Tuning an antibody against a bacterial SirA-like protein

The target is a bacterial SirA-like protein domain-containing protein.

Target sequence: MTQLTADVTLDCTGLACPLPILKLSKAIAGMQPGQIIELIGTDSGSKDDVPAFCQRTNNTLLASREEGGRFIFYVKKGL

Starting antibody Fv: VH: QVQLVQSGAEVKKPGASVKVSCKAFGYTFTDYEIHWVRQAPGQGLEWVGWIMLHIGKTNYAQKFQGRVTMTRDTSISTAYMELSRLRSDDTAVYYCARIPIGKSWMDIWGQGTMVTVSS VL: DIQMTQSPSSVSASVGDRVTIACRASESIEKYLNWYQQRPGKAPQLLIYAASKLHSGVPSRFSGSGSGTDFTLTINSLQPEDFATYYCQQMYTASSTFGGGTKLEIK

Structure prediction before any mutation:
Amino acid sequence: MTQLTADVTLDCTGLACPLPILKLSKAIAGMQPGQIIELIGTDSGSKDDVPAFCQRTNNTLLASREEGGRFIFYVKKGL
Amino acid sequence: QVQLVQSGAEVKKPGASVKVSCKAFGYTFTDYEIHWVRQAPGQGLEWVGWIMLHIGKTNYAQKFQGRVTMTRDTSISTAYMELSRLRSDDTAVYYCARIPIGKSWMDIWGQGTMVTVSS
Amino acid sequence: DIQMTQSPSSVSASVGDRVTIACRASESIEKYLNWYQQRPGKAPQLLIYAASKLHSGVPSRFSGSGSGTDFTLTINSLQPEDFATYYCQQMYTASSTFGGGTKLEIK
Repeated sequence: MTQLTADVTLDCTGLACPLPILKLSKAIAGMQPGQIIELIGTDSGSKDDVPAFCQRTNNTLLASREEGGRFIFYVKKGL
Repeated sequence: QVQLVQSGAEVKKPGASVKVSCKAFGYTFTDYEIHWVRQAPGQGLEWVGWIMLHIGKTNYAQKFQGRVTMTRDTSISTAYMELSRLRSDDTAVYYCARIPIGKSWMDIWGQGTMVTVSS
Repeated sequence: DIQMTQSPSSVSASVGDRVTIACRASESIEKYLNWYQQRPGKAPQLLIYAASKLHSGVPSRFSGSGSGTDFTLTINSLQPEDFATYYCQQMYTASSTFGGGTKLEIK
């Protein structure tokens, strides 16, 4: 399993709910189906909000990880 | 005070369209989704669809695809639902309700708008 | 679409009784299940979200439980204001669905 390559990187470091999801949804709206966005944040609420958003909006959460107080998510835009 | 205030009751003939408004007070409008839910007389709740207010993206229940349009005007904090080609089984109370972006529950509901479709 | 089945469709009970209402999903919805109360002539109001979390201002006599496909709303020591219709709702998929409702009537 190799490192995922994102087409878009969205830095939400220091931002709290609802800003990470507001920015994620806006960024995804400008992407093409199948493209991958890397979301970087520090709000622990994103650990619940990002998977829920993906499920309700037909986007795919490919991976997530936690690194040095940061939460990183890879989301693929659905069809 | 946080509230959603809907437009007044409508009486329509089959084949017409109706547009219901939902005005938000007391909070940042674009931090939320607006969902529309209807309830026919004596019946249960039926989800119609939703709009993500900051970007205008919509998602409709399959049953309403092609007949419903959800829009908003962020300058006046108002969401709209328009239902076309009305038929008698569209007679219902239509509610708007908000969901905080990133969450999955409807914490505030409008008072409802009765739409009656009859000949 | 995920079908939500509520049972019973109605129940008669007295003030002070304990009542349980069931909601079953046609496939797993994890914990993305909400409960709403609707008094006659009024809009629904949120009671429980995420299967078991009480909404702000909801009395502690209300509780929710379950995950996956089977969920329960429990009302301990019924009060006169609790006679209403109760709906479950899944918010797991893009197309949300409601249960058919349970009408709670005074015996």

Every structure and outcome here is a computed prediction, and nothing has been measured.

Problem: Is H:I34D a mutation I'd regret ordering? (H: and L: mark the antibody's heavy and light chains, target residues have no prefix, and each chain is numbered sequentially.)

Solution: No, it improves predicted binding. Neither H:Ile34 nor the aspartate replacing it keeps a lasting contact with the target, so the contacts don't explain the gain. This variant becomes the baseline, the best design so far, on which the next step builds.

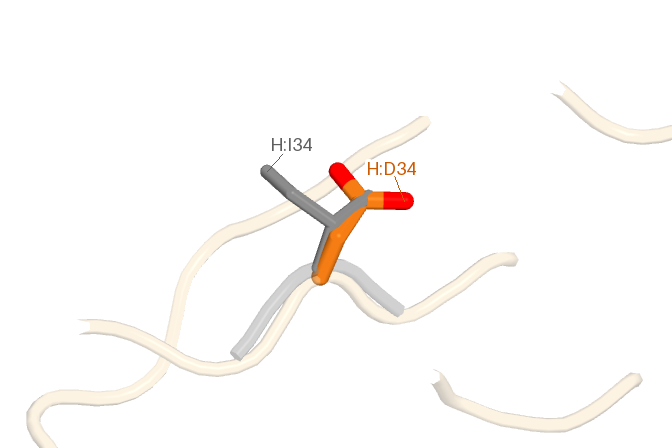
H:I34D, with the old side chain gray and the new one orange; target residues, blue in these close-ups, are too distant to appear here. Each close-up shows one of several predicted models, with close polar atoms joined by dashes; the text follows the consensus of the predictions, so the two can differ.

Problem: Would the H:H54N variant bind more weakly than the baseline, or more strongly?

Solution: Far more weakly, by prediction. H:His54 rests against Leu22 and hydrogen-bonds to both the Leu22 backbone and Ser25. Asparagine keeps only the bond to Ser25. Elsewhere, H:Asp31 loses Pro18, H:Met52 trades Ser25 for Phe53, and H:His35 gains a hydrogen bond to Arg56. The histidine ring probably matters because it offers a flat packing surface and polar atoms together. The baseline stands.

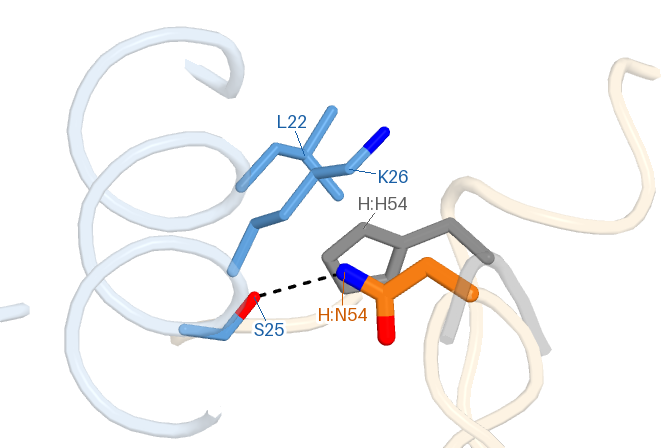
H:H54N beside the target's Leu22, Ser25 and Lys26.

Problem: What's the verdict on H:G102D?

Solution: Unfavourable, with much weaker predicted binding. H:Gly102 only grazes Ile21, Asp49 and Ala52. Aspartate presses against Pro18, Ile21 and Asp49, bringing two negative charges close together. Repulsion and crowding probably outweigh any benefit from a new backbone hydrogen bond between H:Ile101 and Arg56. H:Met52 again shifts from Ser25 to Phe53. Glycine stays.

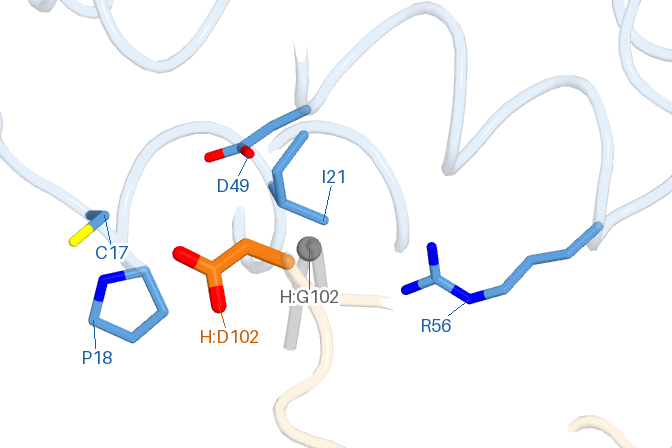
H:G102D among the target's Cys17, Pro18, Ile21, Asp49 and Arg56.

Problem: Does H:D31Y rate as positive, negative or null for affinity?

Solution: Positive, according to the prediction. H:Asp31 touches Pro18 alone, whereas tyrosine spreads across Pro18, Leu19 and Leu22. These residues form a nonpolar patch, which a broad aromatic ring should cover better than a short, charged side chain that prefers water. The mutation joins the baseline.

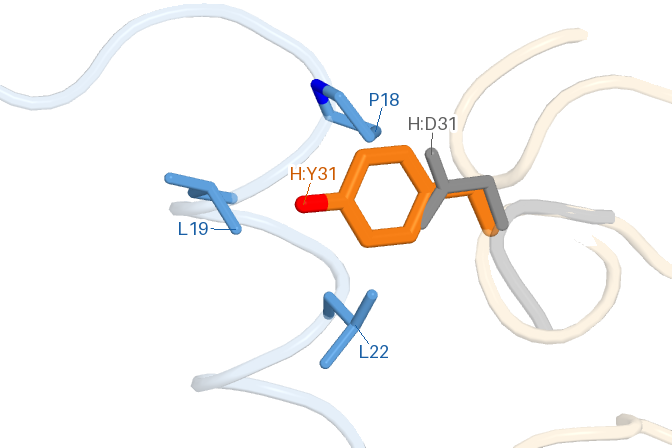
H:D31Y with the target's Pro18, Leu19 and Leu22.

Problem: After H:I101Y, how well does this antibody bind?

Solution: About as well as before, in the model. Tyrosine lies against Ile21 and Leu22 just as H:Ile101 does, and H:Met52 picks up a contact with Phe53. The larger ring finds no new partner of its own, which may be why it adds nothing. The baseline keeps isoleucine.

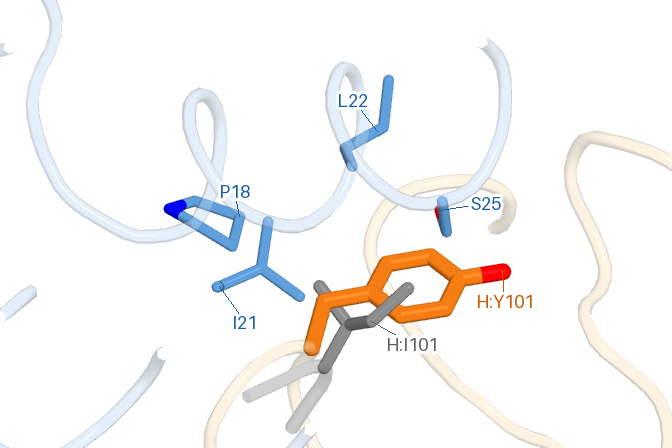
H:I101Y near the target's Pro18, Ile21, Leu22 and Ser25.

Problem: Would L:M91Q help or hurt the interaction with the target?

Solution: It is predicted to hurt. Both L:Met91 and glutamine sit against Arg56. Elsewhere, L:Ala94 gains a backbone-to-backbone hydrogen bond with Arg56, while H:Trp50 loses touch with Thr57. An arginine has a greasy stem as well as a charged tip, and methionine may suit it better than a polar amide does, though the contacts don't settle the cause. Methionine is retained.

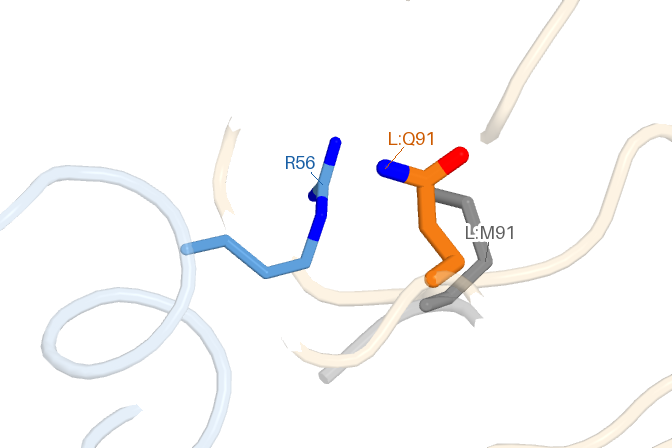
L:M91Q next to the target's Arg56.

Problem: Would I regret ordering H:M52W, binding-wise?

Solution: Probably, since computed binding gets worse. H:Met52 contacts Ser25, and tryptophan extends that reach to Phe53 and Thr57. As in the previous step, H:Trp50 loses Thr57 and L:Ala94 gains the backbone bond to Arg56. The rigid, bulky ring may disturb its neighbours' fit, so touching more of the target need not be an advantage. The mutation is dropped.

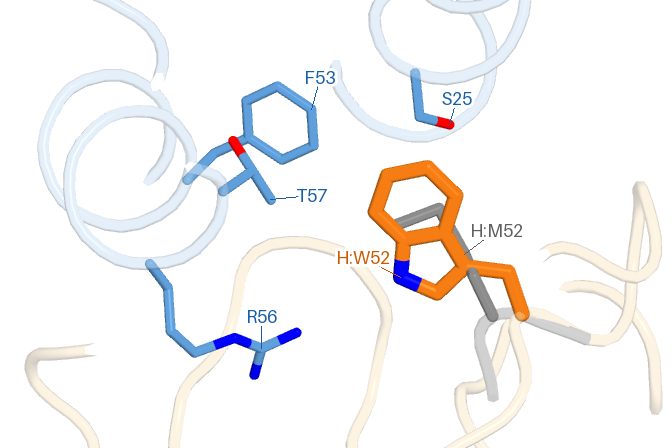
H:M52W with the target's Ser25, Phe53, Arg56 and Thr57.

Problem: Would the H:G102S variant be a weaker binder than the baseline, or a stronger one?

Solution: Weaker, the prediction says. Serine leans on Ile21 and Asp49, which H:Gly102 merely brushes. Since even a small, neutral side chain is costly, this spot probably needs glycine's tiny size or its backbone freedom. The larger loss with aspartate fits a charge penalty added on top. Glycine remains.

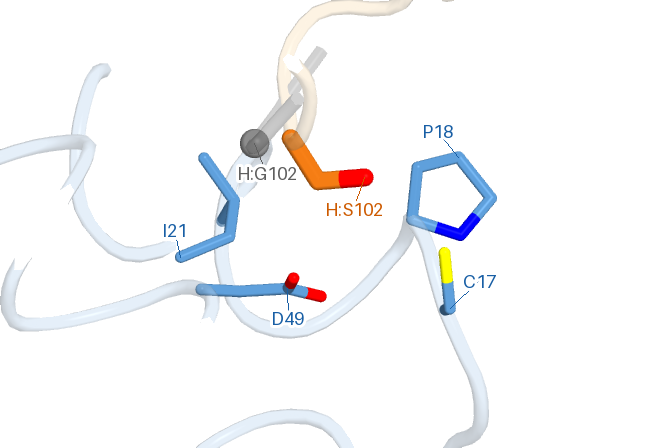
H:G102S beside the target's Cys17, Pro18, Ile21 and Asp49.

Problem: What's the verdict on H:P100L?

Solution: Favourable: modelled binding improves. H:Pro100 has no persistent contact with the target, but leucine reaches Pro18, part of the patch that H:Tyr31 already covers. Burying more of that nonpolar surface is a plausible reason, although removing proline's constraint on the loop could also contribute. H:Leu100 is carried forward in the baseline.

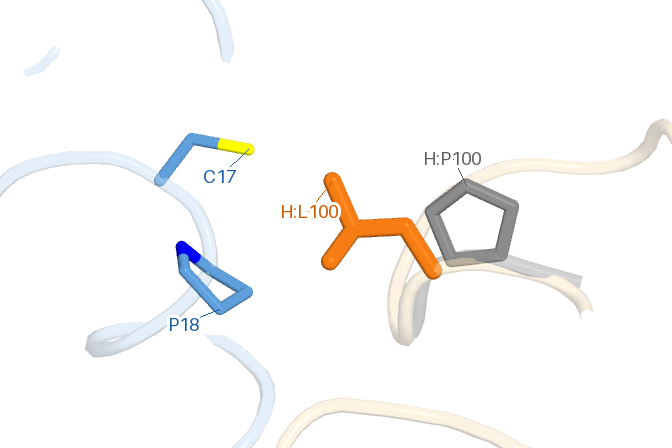
H:P100L near the target's Cys17 and Pro18.

Problem: Is L:A94Q positive, negative or null for affinity?

Solution: Null, as computed. L:Ala94 skims Gln55, Arg56 and Asn58, and the longer glutamine settles against Arg56 and Asn58. Its amide gains no hydrogen bond, so the extra contact may only repay the cost of ordering a flexible side chain. The baseline is unchanged.

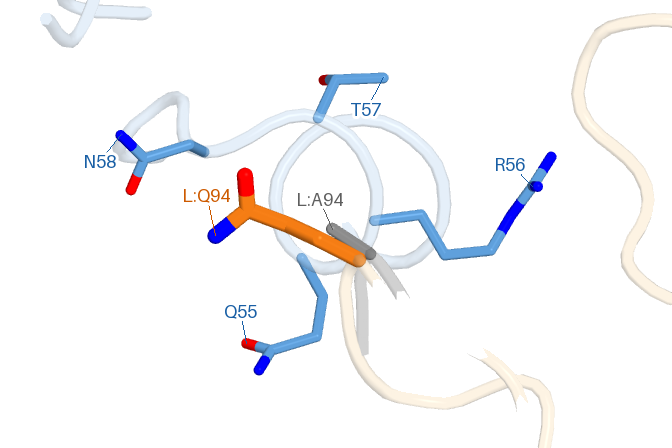
L:A94Q alongside the target's Gln55, Arg56, Thr57 and Asn58.

Problem: After L:A94S, how well does the antibody bind?

Solution: It is expected to bind about as well as before. Serine makes the same glancing approach to Gln55, Arg56 and Asn58 as L:Ala94. The added hydroxyl apparently finds no partner on the target, and alanine stays.

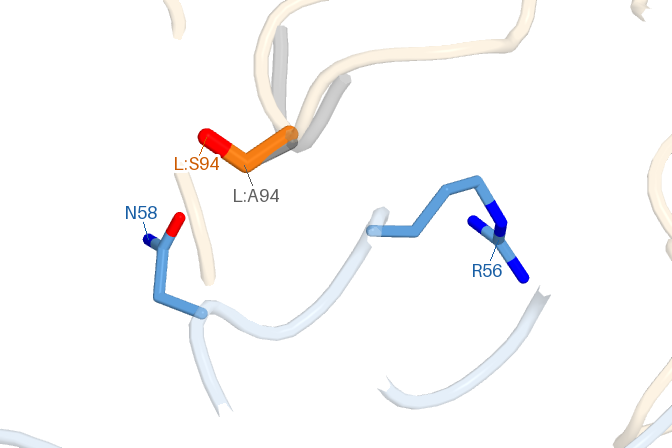
L:A94S with the target's Arg56 and Asn58.

Problem: Would H:Y31F help or hurt the interaction?

Solution: Neither, really, in the prediction. Phenylalanine covers Pro18, Leu19 and Leu22 just as H:Tyr31 does. Because this mutation removes only the hydroxyl, it suggests that the earlier gain at this position comes from the ring. The baseline keeps tyrosine.

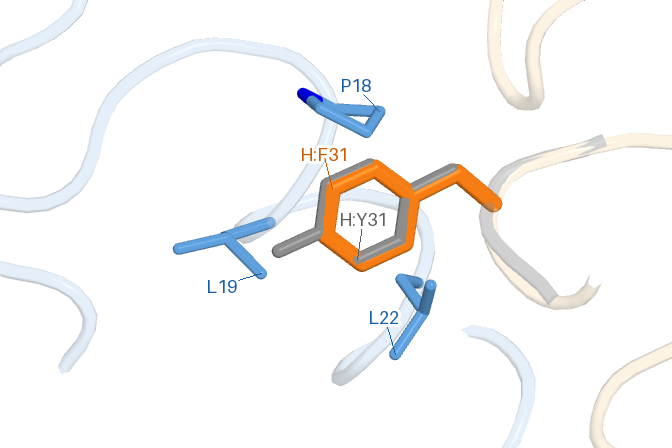
H:Y31F beside the target's Pro18, Leu19 and Leu22.

Problem: Is H:I101L something I'd regret ordering?

Solution: Not really; predicted binding is about the same. In the current baseline, H:Ile101 touches Pro18 as well as Ile21 and Leu22. Leucine keeps the latter two and gives up Pro18, perhaps cheaply because H:Tyr31 and H:Leu100 already cover it. Isoleucine stays in place.

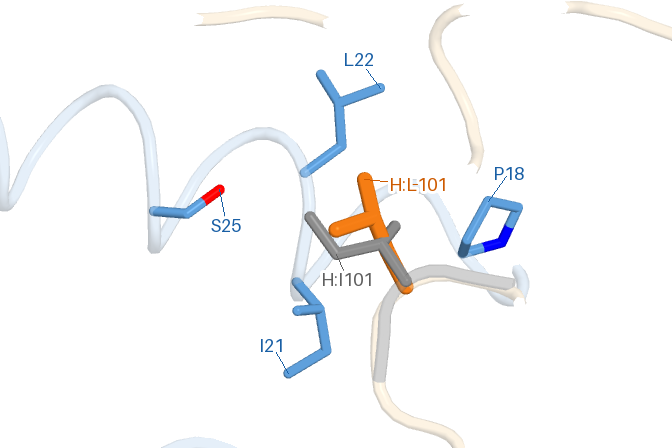
H:I101L among the target's Pro18, Ile21, Leu22 and Ser25.

Problem: Would the H:I101V variant bind more weakly than the baseline, or more strongly?

Solution: Probably neither; the two are modelled as roughly equal. The smaller valine also lets go of Pro18 while holding Ile21 and Leu22. Taken with leucine and tyrosine, this suggests that the position needs nonpolar surface against that pair but is relaxed about shape. The mutation is not adopted.

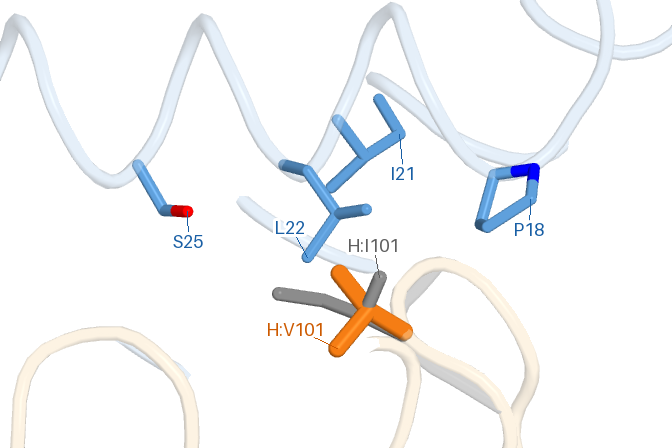
H:I101V with the target's Pro18, Ile21, Leu22 and Ser25.

Problem: What's the verdict on L:A94L?

Solution: Neutral, with predicted binding essentially unchanged. Leucine rests on Thr57 and Asn58, replacing the light touch of L:Ala94 on Gln55, Arg56 and Asn58. This stretch of the target is polar, so a greasy side chain probably earns little by covering it. Alanine remains.

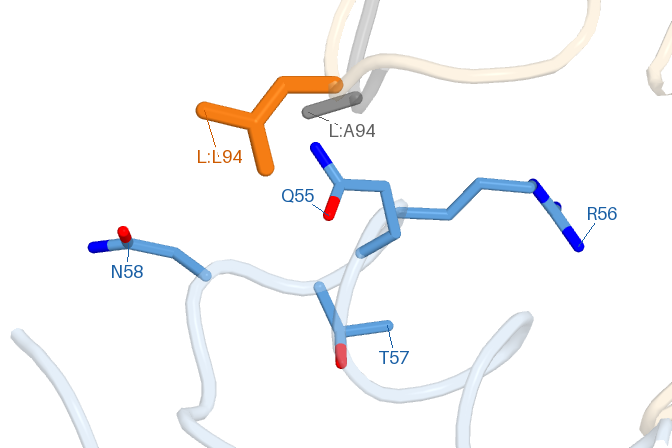
L:A94L near the target's Gln55, Arg56, Thr57 and Asn58.

Problem: How does H:W50Y rate for affinity: positive, negative or null?

Solution: Null, by prediction. H:Trp50 lies against Thr57, whereas the smaller tyrosine only grazes Arg56 and Thr57, and H:Met52 loses its contact with Ser25. Neither contact seems essential, which also makes the loss of Thr57 packing a doubtful sole explanation for the L:M91Q and H:M52W results. The baseline keeps tryptophan.

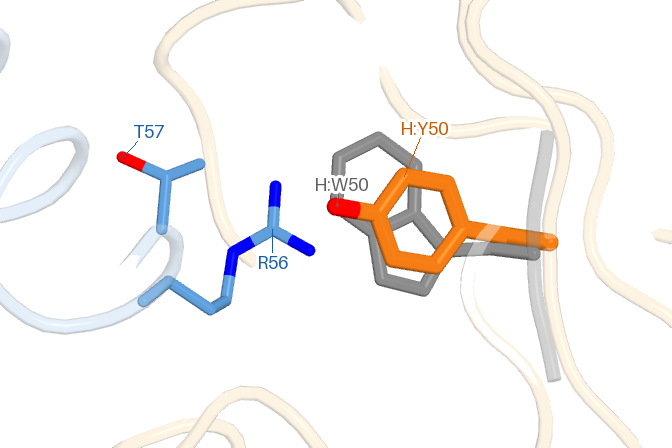
H:W50Y next to the target's Arg56 and Thr57.

Problem: After H:T30V, how well does this design bind?

Solution: About as well as before, as modelled. H:Thr30 and valine are similar in shape, and each scarcely reaches Leu22. Swapping a hydroxyl for a methyl at the rim of the interface seems to matter little, and threonine stays.

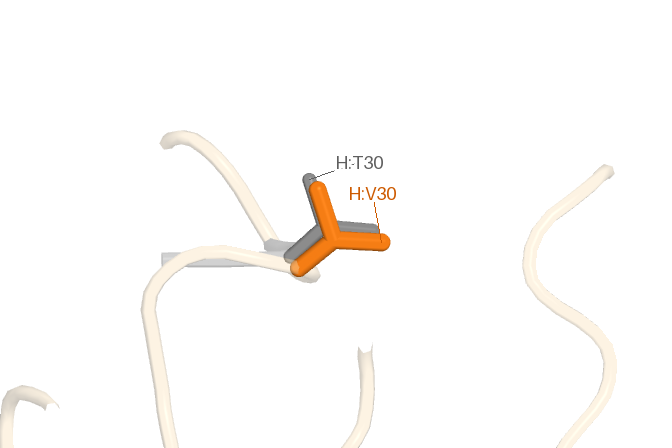
H:T30V, with no target residue near enough to be drawn.

The best design overall carries H:I34D, H:D31Y and H:P100L. It is predicted to bind far better than the starting antibody, and its interface is modelled with confidence.

Final design: VH: QVQLVQSGAEVKKPGASVKVSCKAFGYTFTYYEDHWVRQAPGQGLEWVGWIMLHIGKTNYAQKFQGRVTMTRDTSISTAYMELSRLRSDDTAVYYCARILIGKSWMDIWGQGTMVTVSS VL: DIQMTQSPSSVSASVGDRVTIACRASESIEKYLNWYQQRPGKAPQLLIYAASKLHSGVPSRFSGSGSGTDFTLTINSLQPEDFATYYCQQMYTASSTFGGGTKLEIK

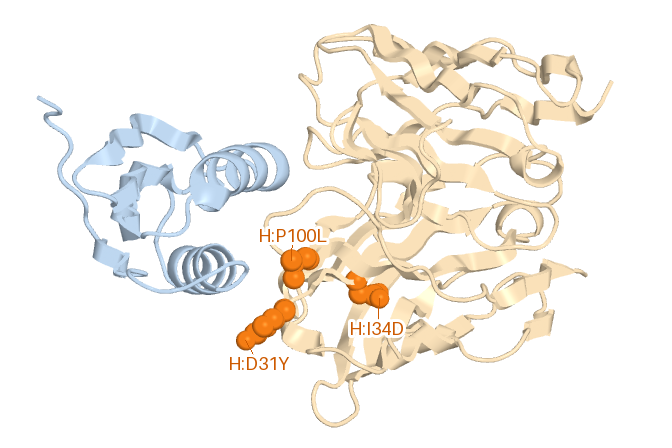
The final complex, with the target pale blue, the antibody pale orange, and the side chains from H:I34D, H:D31Y and H:P100L as orange spheres.

So what does this target want from a binder? The predictions favour nonpolar cover over Pro18, Leu19, Ile21 and Leu22. That means an aromatic ring at H:31, leucine at H:100 and a hydrophobic side chain at H:101, where several shapes do equally well. Next to that patch they favour histidine at H:54, which combines packing with hydrogen bonds to Ser25 and the Leu22 backbone. They also prefer aspartate to isoleucine at H:34, for reasons the contacts don't reveal.

The target's charges meet opposite charges in the model: H:Glu33 pairs with Arg56, and H:Lys103 with Asp49. Further packing comes from H:Ile55 on Lys26, L:Tyr32 on Ala52 and L:Tyr92 on Gln55. No step mutates these antibody residues, so their individual worth is untested.

The predictions argue against replacing glycine at H:102, especially with an acid beside Asp49, and they favour methionine over bulky tryptophan at H:52 and over polar glutamine at L:91. The mutations tried at H:30, H:50 and L:94 make little difference. Added contact is predicted to pay where it puts nonpolar side chains on the patch around Pro18 while leaving the neighbouring hydrogen bonds and salt bridges intact.